# Reading changes at a minibinder interface

The target is a bacterial DUF488 domain-containing protein: MSKIKIAIQRAYDAPAEEEESFRVLVDRLWPRGLKKENLELDFWAKDISPSAEVRKKYHSHPDDFAAFKKSYLKELESNPNLDFLTKELGKHKRIILLYASKDKEHNNAVVLKEFLEKKMG

The starting binder has 71 residues: QFAYILEQFKKLSPAGQQLFLKRLEEYLAYREAALEQSEDEDGEEGYEEEEELIQMFYYLQFLKRWAAENQ

Computed backbone of the complex, before any changes:
Amino acid sequence: MSKIKIAIQRAYDAPAEEEESFRVLVDRLWPRGLKKENLELDFWAKDISPSAEVRKKYHSHPDDFAAFKKSYLKELESNPNLDFLTKELGKHKRIILLYASKDKEHNNAVVLKEFLEKKMG
Amino acid sequence: QFAYILEQFKKLSPAGQQLFLKRLEEYLAYREAALEQSEDEDGEEGYEEEEELIQMFYYLQFLKRWAAENQ
């Protein structure tokens, strides 16, 4: 089995300059204040992001990341766009998942990375 | 629903796929030019339209990549 390296990075942070990677935005909304020309991006996987319902619930209960994670994983398991995304990601040795949240430890990209590592590892 | 869009694109002949890509690219260029001609400030409505065009742009880039790999 080939091992794909998946990393996460905040969309507002400067990109690493040296490695070839496939860069995927995994948020539902485009990062506010960021022009398309200023983001190095290969694909916007908007359809894999958490639903509005899951995001709203988490905003109402921001100290319950475990509930957010559980809800988002359930959505991922039944997402009709997952098969094409994993096939496209599998063409690359290094993937970077981009997200907008300032919380680097508790966000949708962290959950998605863990999910993809299990599904594709 | 990009997975559905890709499935419909795959049903086209290679010539039909290339024509669709050209038409979509021309449409996006037209929409971007029309957005730039707006005298409105960038407000909520302008941002939502720009966001839609960005999404369509990345759909177009994906379809172009798929076609290059499968034709």

The site combines a stretch of target loop, including W30, R32, K36, F43 and W44, with helical residues such as D47, F84, E88 and K91. The binder meets it through its N-terminus and third helix. Every structure and outcome here is a computed view of that interface, with no laboratory measurement behind it.

All changes are to the binder. Each mutant is made from and compared with the reference, the best design so far.

## Y47W/E51V

Is any binding benefit predicted from Y47W/E51V? No benefit and no harm, so the reference stays.

In helix 3, Y47 and E51 both hydrogen-bond to the backbone of target W30, and Y47 also bonds to target R32. The replacements lose these bonds, but W47 lies against target W30, P31 and R32, while V51 still touches target W30 and W44. Nonpolar contact may offset the lost bonds.

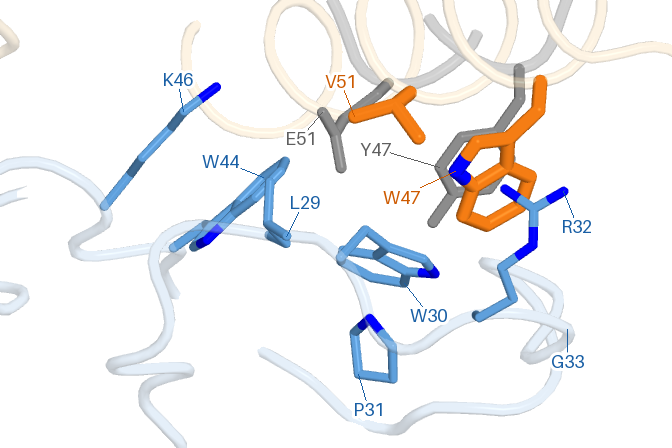
Y47W/E51V near target W30, P31, R32 and W44, with old side chains gray, new ones orange and target residues blue. In every panel, a dashed line is a polar contact in that particular model; some don't hold up in repeat predictions, and the text doesn't count them.

## Y59N/F62Y

How does Y59N/F62Y fare in predicted binding? Binding is impaired, and the mutant is dropped.

In the reference, Y59 hydrogen-bonds to target D47, and F62 rests against target F43, F84 and E88. The mutant cannot be placed reliably. A hydroxyl at 62 might suit that largely aromatic patch poorly, but the two changes cannot be separated here.

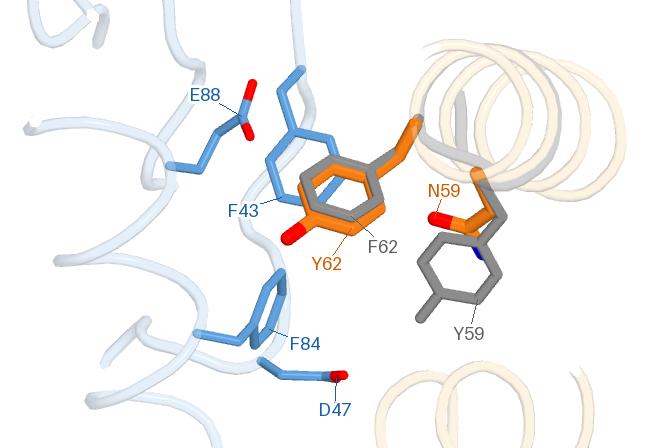
Y59N/F62Y laid onto the reference pose, near target F43, D47, F84 and E88.

## E51L/Y59K

Before E51L/Y59K goes on an order sheet, is it expected to hurt binding? Yes, predicted binding suffers, and the reference stays.

Leucine cannot make the side-chain hydrogen bond from E51 to the target W30 backbone, and lysine replaces the tyrosine bonded to target D47. Although a lysine could in principle pair with that aspartate, no dependable binding arrangement emerges to show it.

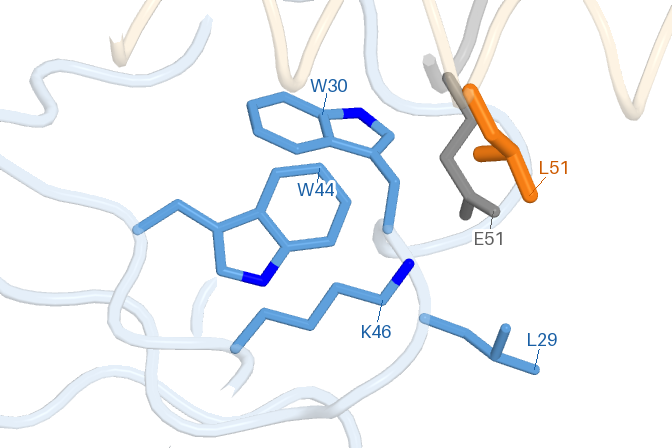
E51L beside target L29, W30, W44 and K46.

## E51F/F57W/R65K

Could E51F/F57W/R65K give a tighter hold? No, the modelled hold is looser, and the changes are discarded.

Larger rings replace E51, beside target W30 and W44, and F57, against target K36. Lysine keeps the charge of R65 but lacks its flat, longer-reaching tip; that arginine touches target F22 and pairs with target E88. With the mutant's position uncertain, no single change can be blamed.

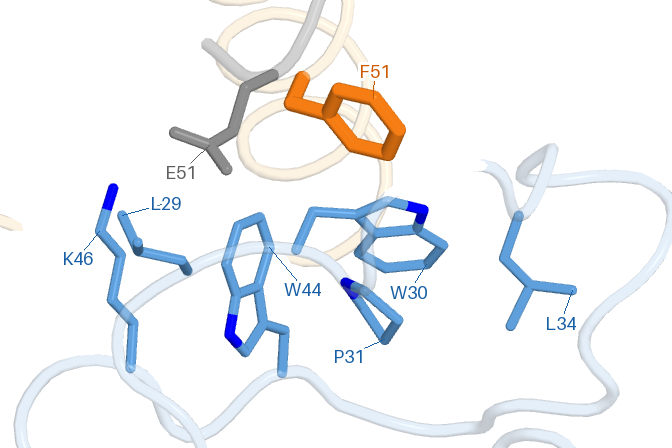
E51F laid onto the reference pose, near target L29, W30 and W44.

## E7S/E51Q

Does E7S/E51Q bring any binding benefit? Yes, a predicted benefit, and this mutant becomes the reference.

Q51 keeps the hydrogen bond to the target W30 backbone and the packing on target W30 and W44, and also reaches target L29. A neutral amide may sit more comfortably than a carboxylate among these nonpolar groups. Binder E44 gains a salt bridge to target R32, while Y47 and Q55 lose hydrogen bonds to target R32 and K46, respectively. Position 7, in helix 1, makes no lasting contact either way, but its contribution cannot be excluded.

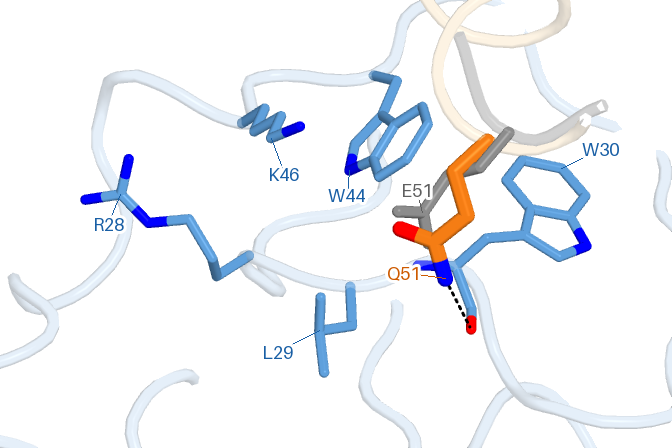
E51Q beside target L29, W30 and W44.

## I54A

What is the binding outcome of I54A? Predicted binding is severely impaired, so I54 stays.

This helix 3 isoleucine nestles against target W30, K36 and W44. Alanine's methyl group is probably too small to cover that surface, and the mutant has no reliable placement. As a lone change, it points directly to a need for bulk here.

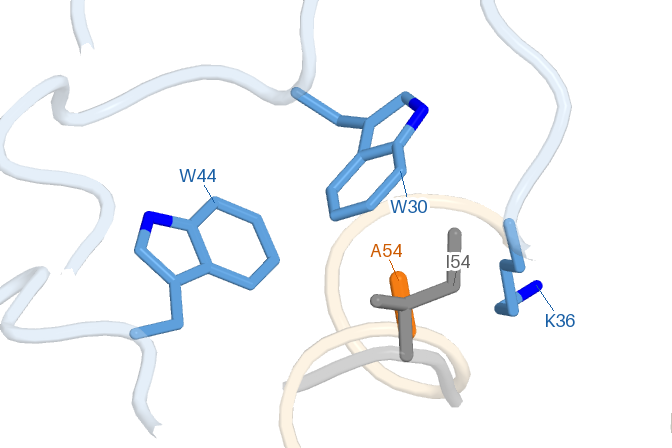
I54A among target W30, K36 and W44.

## A3S/Q55G/E69W

Would A3S/Q55G/E69W hurt binding? Yes, predicted binding suffers badly, and none of the changes is kept.

Serine adds polarity where A3 meets target N81 and F84. Glycine removes the side chain of Q55 from target W44 and can destabilize a helix. Tryptophan cannot reproduce the salt bridge from E69 to target K91. Any of these could matter, and the mutant's pose is too uncertain to tell.

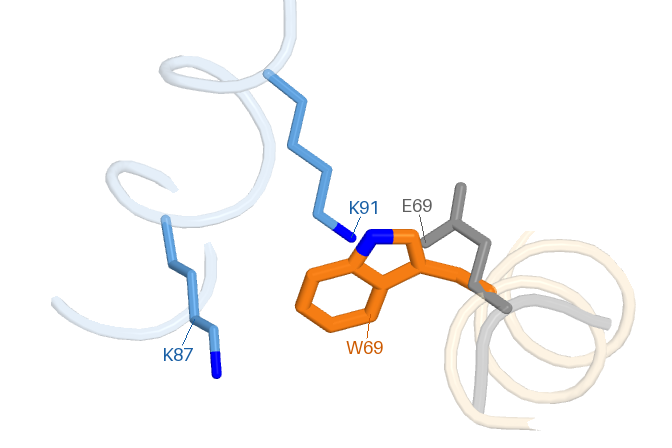
E69W laid onto the reference pose, near target K87 and K91.

## G43S

Could G43S tighten the hold on the target? Yes, a tighter hold is predicted, and S43 joins the reference.

Binder position 43 lies in the loop before helix 3, and neither residue there touches the target consistently. The contacts do not explain the gain, though serine might steady a flexible loop.

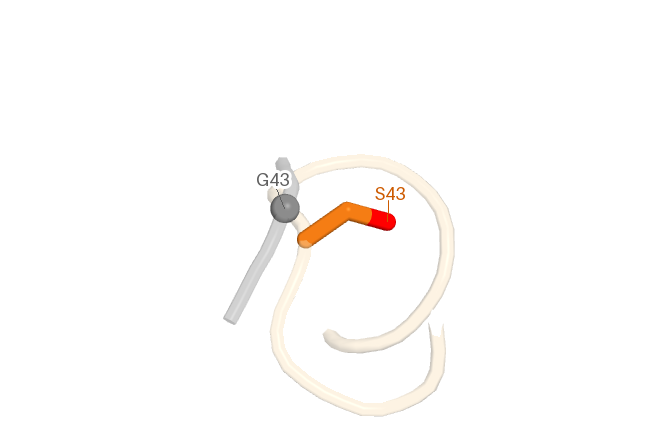
G43S, with no target residue close enough to be drawn.

## E69K

Is there any binding benefit from E69K? None: it is a large predicted liability and is dropped.

Near the end of helix 3, E69 pairs with target K91 while sitting close to the like-charged target E88. K69 engages neither. The bridge from binder R65 to target E88 also disappears, along with contacts from Y58 and Y59, and a new bridge from binder E32 to target K36 does not compensate. The attraction to K91 apparently outweighs the repulsion from E88.

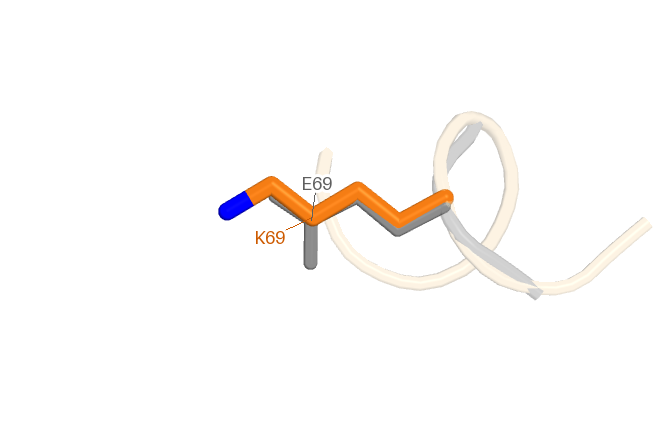
E69K with the old binder laid onto the new pose and no target residue close enough to be drawn.

## Y47R/E52A

How does predicted binding respond to Y47R/E52A? It is greatly impaired, and the reference stands.

Y47 bonds to the target W30 backbone and leans on target R32. R47 holds neither contact, and the binder adopts a different pose. Repulsion between the arginines is plausible, although E52A, at a position without steady target contact, may contribute.

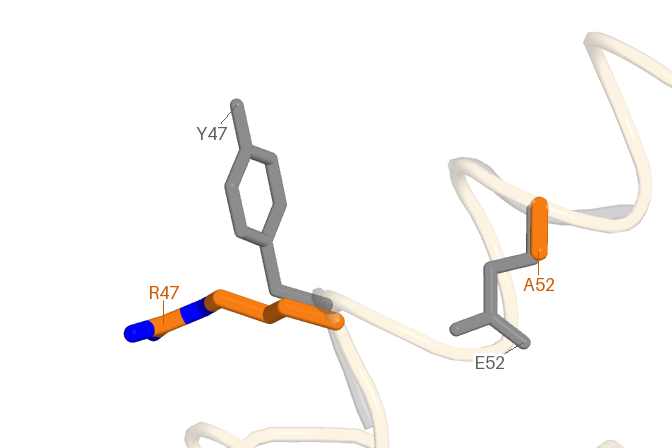
Y47R/E52A with the old binder laid onto the new pose and no target residue close enough to be drawn.

## Y59N

Before ordering Y59N, should we expect it to hurt binding? No, it is predicted to help, and it enters the reference.

The hydrogen bond from Y59 to target D47 is lost, and N59 only grazes target F43. However, binder Q55 gains a hydrogen bond to the target W44 backbone, so the smaller amide may let the helix settle better. This casts suspicion on F62Y in the earlier pairing, although that mutant had a different background.

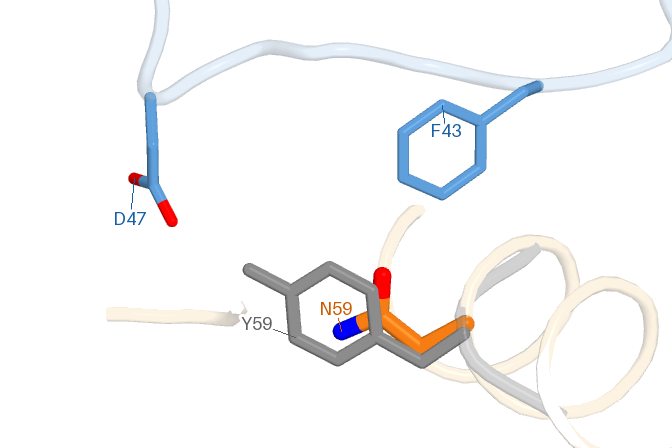
Y59N near target F43 and D47.

## Q51V/Q55M/F57L

Might Q51V/Q55M/F57L grip the target more tightly? No, the modelled grip is much looser, and the mutant is set aside.

Q51 and Q55 hydrogen-bond to the target backbone at W30 and W44, respectively, which valine and methionine side chains cannot do. Leucine also removes the ring against target K36. No trustworthy pose results. Since V51 was tolerated alongside W47, it need not be the cause.

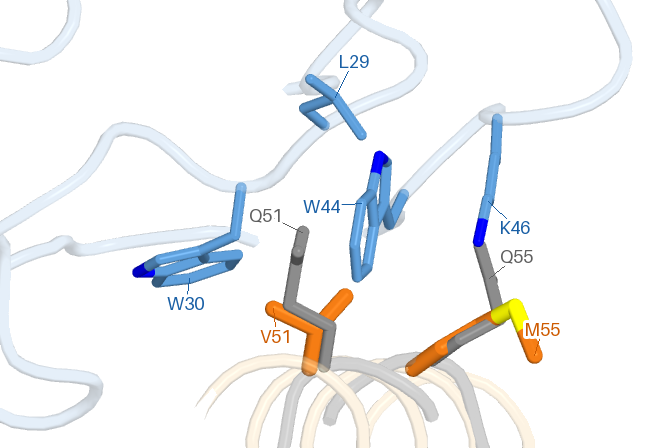
Q51V/Q55M near target L29, W30, W44 and K46.

## A3E

Does A3E offer any binding benefit? No, it carries a heavy predicted cost, so A3 stays.

At the start of helix 1, A3 tucks against target P80, N81 and F84, with a backbone hydrogen bond to N81. E3 retains only F84, and neighbouring F2 loses its backbone bond to target D47. Binder Q55 and Y58 also shed contacts. A long, charged side chain seems to fit this close approach poorly.

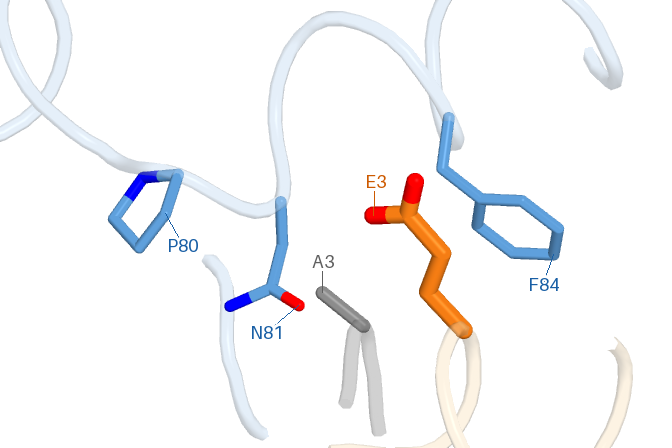
A3E beside target P80, N81 and F84.

## L6Y/N59V

What does L6Y/N59V do to binding? It sharply impairs predicted binding and is not carried forward.

Y6 touches target F84 as L6 does, but binder A3 loses its packing on target N81 and F84, perhaps because the larger ring displaces helix 1. V59 has no stable target contact, and binder Q55 trades its bond to the target W44 backbone for one to target K46. Either change could be responsible.

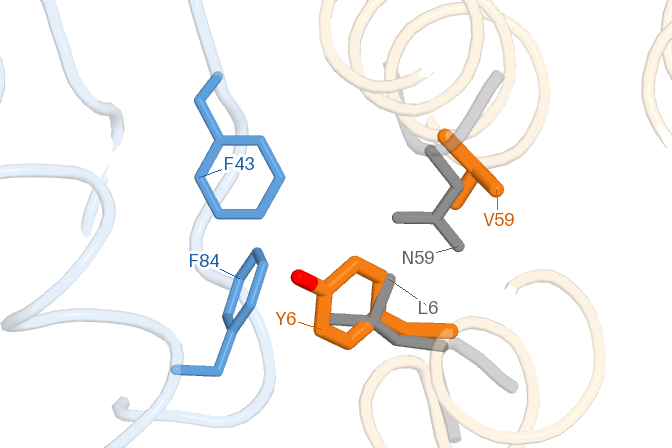
L6Y/N59V near target F43 and F84.

## F2L/A3L/E69L

Is F2L/A3L/E69L likely to hurt binding? Yes, the predicted loss is large, and the reference stays.

L2 still meets target F43 and F84 but loses the backbone bond to target D47. L3, like E3, keeps only target F84, again suggesting limited room. L69 gives up the bridge to target K91, and binder Y58 loses target F43 and W44. The cost cannot be divided among the changes.

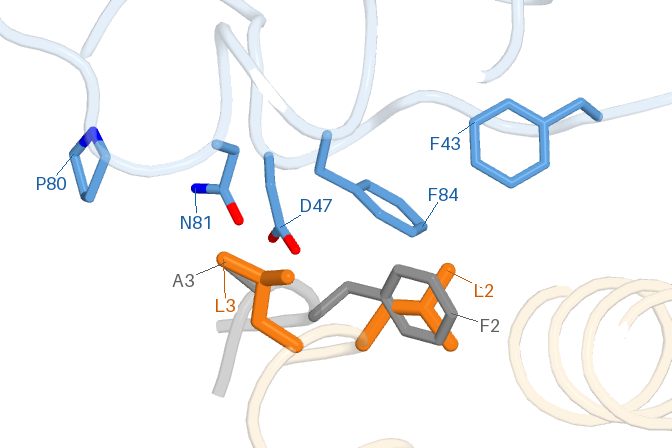
F2L/A3L near target F43, D47, P80, N81 and F84.

## Q55D/Y58E/R65Y

Could Q55D/Y58E/R65Y strengthen the hold? No, a far weaker hold is predicted, and the mutant is discarded.

Y58 spans target W30, K36 and L41 through W44, a surface glutamate is unlikely to cover as well. Aspartate lacks the amide with which Q55 bonds to the target W44 backbone, and tyrosine removes the charge pairing R65 with target E88. The mutant finds no convincing placement, leaving each share unknown.

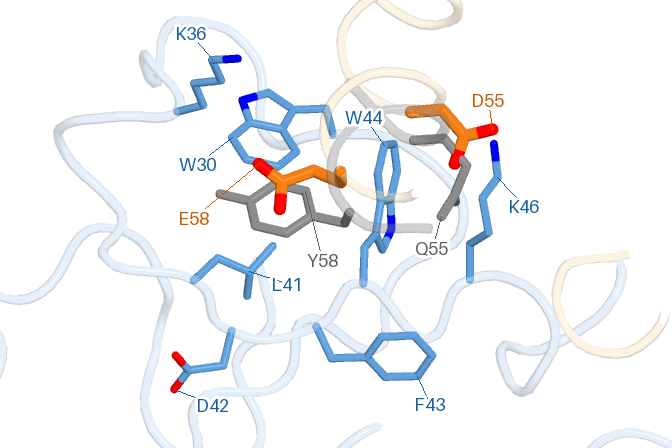
Q55D/Y58E near target W30, K36, F43, W44 and K46.

## L24A/I54Y/F57H

Is any binding benefit expected from L24A/I54Y/F57H? Yes, a predicted benefit, and the mutant becomes the reference.

Y54 keeps the contacts of I54 with target W30, K36 and W44, adds target K35, and hydrogen-bonds to the target K36 backbone. H57 lies on target K36 as F57 did, while position 24, in helix 2, has no steady target contact. Binder E50 gains a salt bridge to target K35, and Q51 exchanges target L29 for W44. A larger ring with a polar tip at 54 is an appealing explanation, but it is not tested alone.

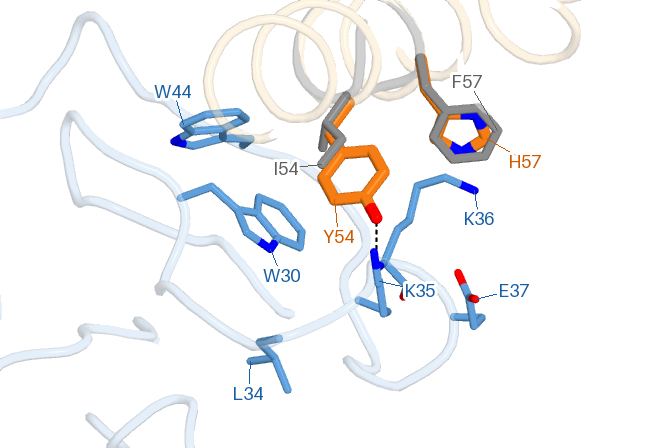
I54Y/F57H near target W30, K35, K36 and W44.

## The resulting design

The best design overall carries E7S/L24A/G43S/E51Q/I54Y/F57H/Y59N: QFAYILSQFKKLSPAGQQLFLKRAEEYLAYREAALEQSEDEDSEEGYEEEQELYQMHYNLQFLKRWAAENQ

Its predicted binding is far better than that of the starting binder, and its interface is modelled with confidence.

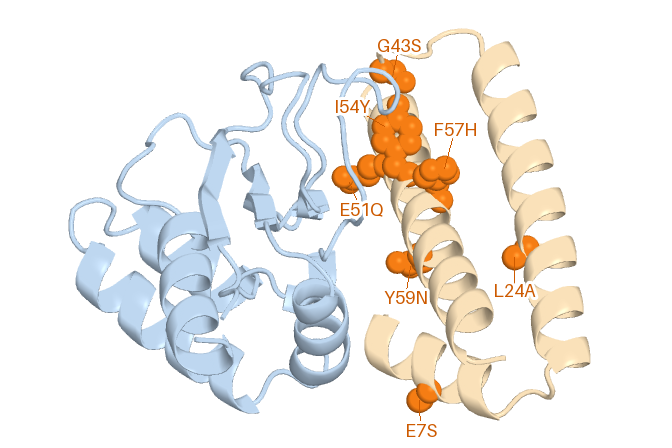
The final complex, with the target pale blue, the binder pale orange and side chains that differ from the start as orange spheres.

## What this target wants

The predictions favor bulk at binder 54 and a ring at 58 against target W30, K36 and W44, with F2, L6 and F62 around target F84. Polar groups that reach the target backbone also feature in the best design: Y47 and Q51 at target W30, Y54 at K36, and Q55 at W44. Asparagine is preferred to tyrosine at 59, and serine to glycine at loop position 43.

Complementary charges line the edges, with binder E44, E50, R65 and E69 facing target R32, K35, E88 and K91, respectively. Position 3 appears to need a small residue such as alanine.

The clearest things to avoid, each predicted from a single change, are alanine at 54, glutamate at 3 and lysine at 69. Arginine at 47, tyrosine at 62 and an acid at 58 are also suspect, though each appears only alongside other changes.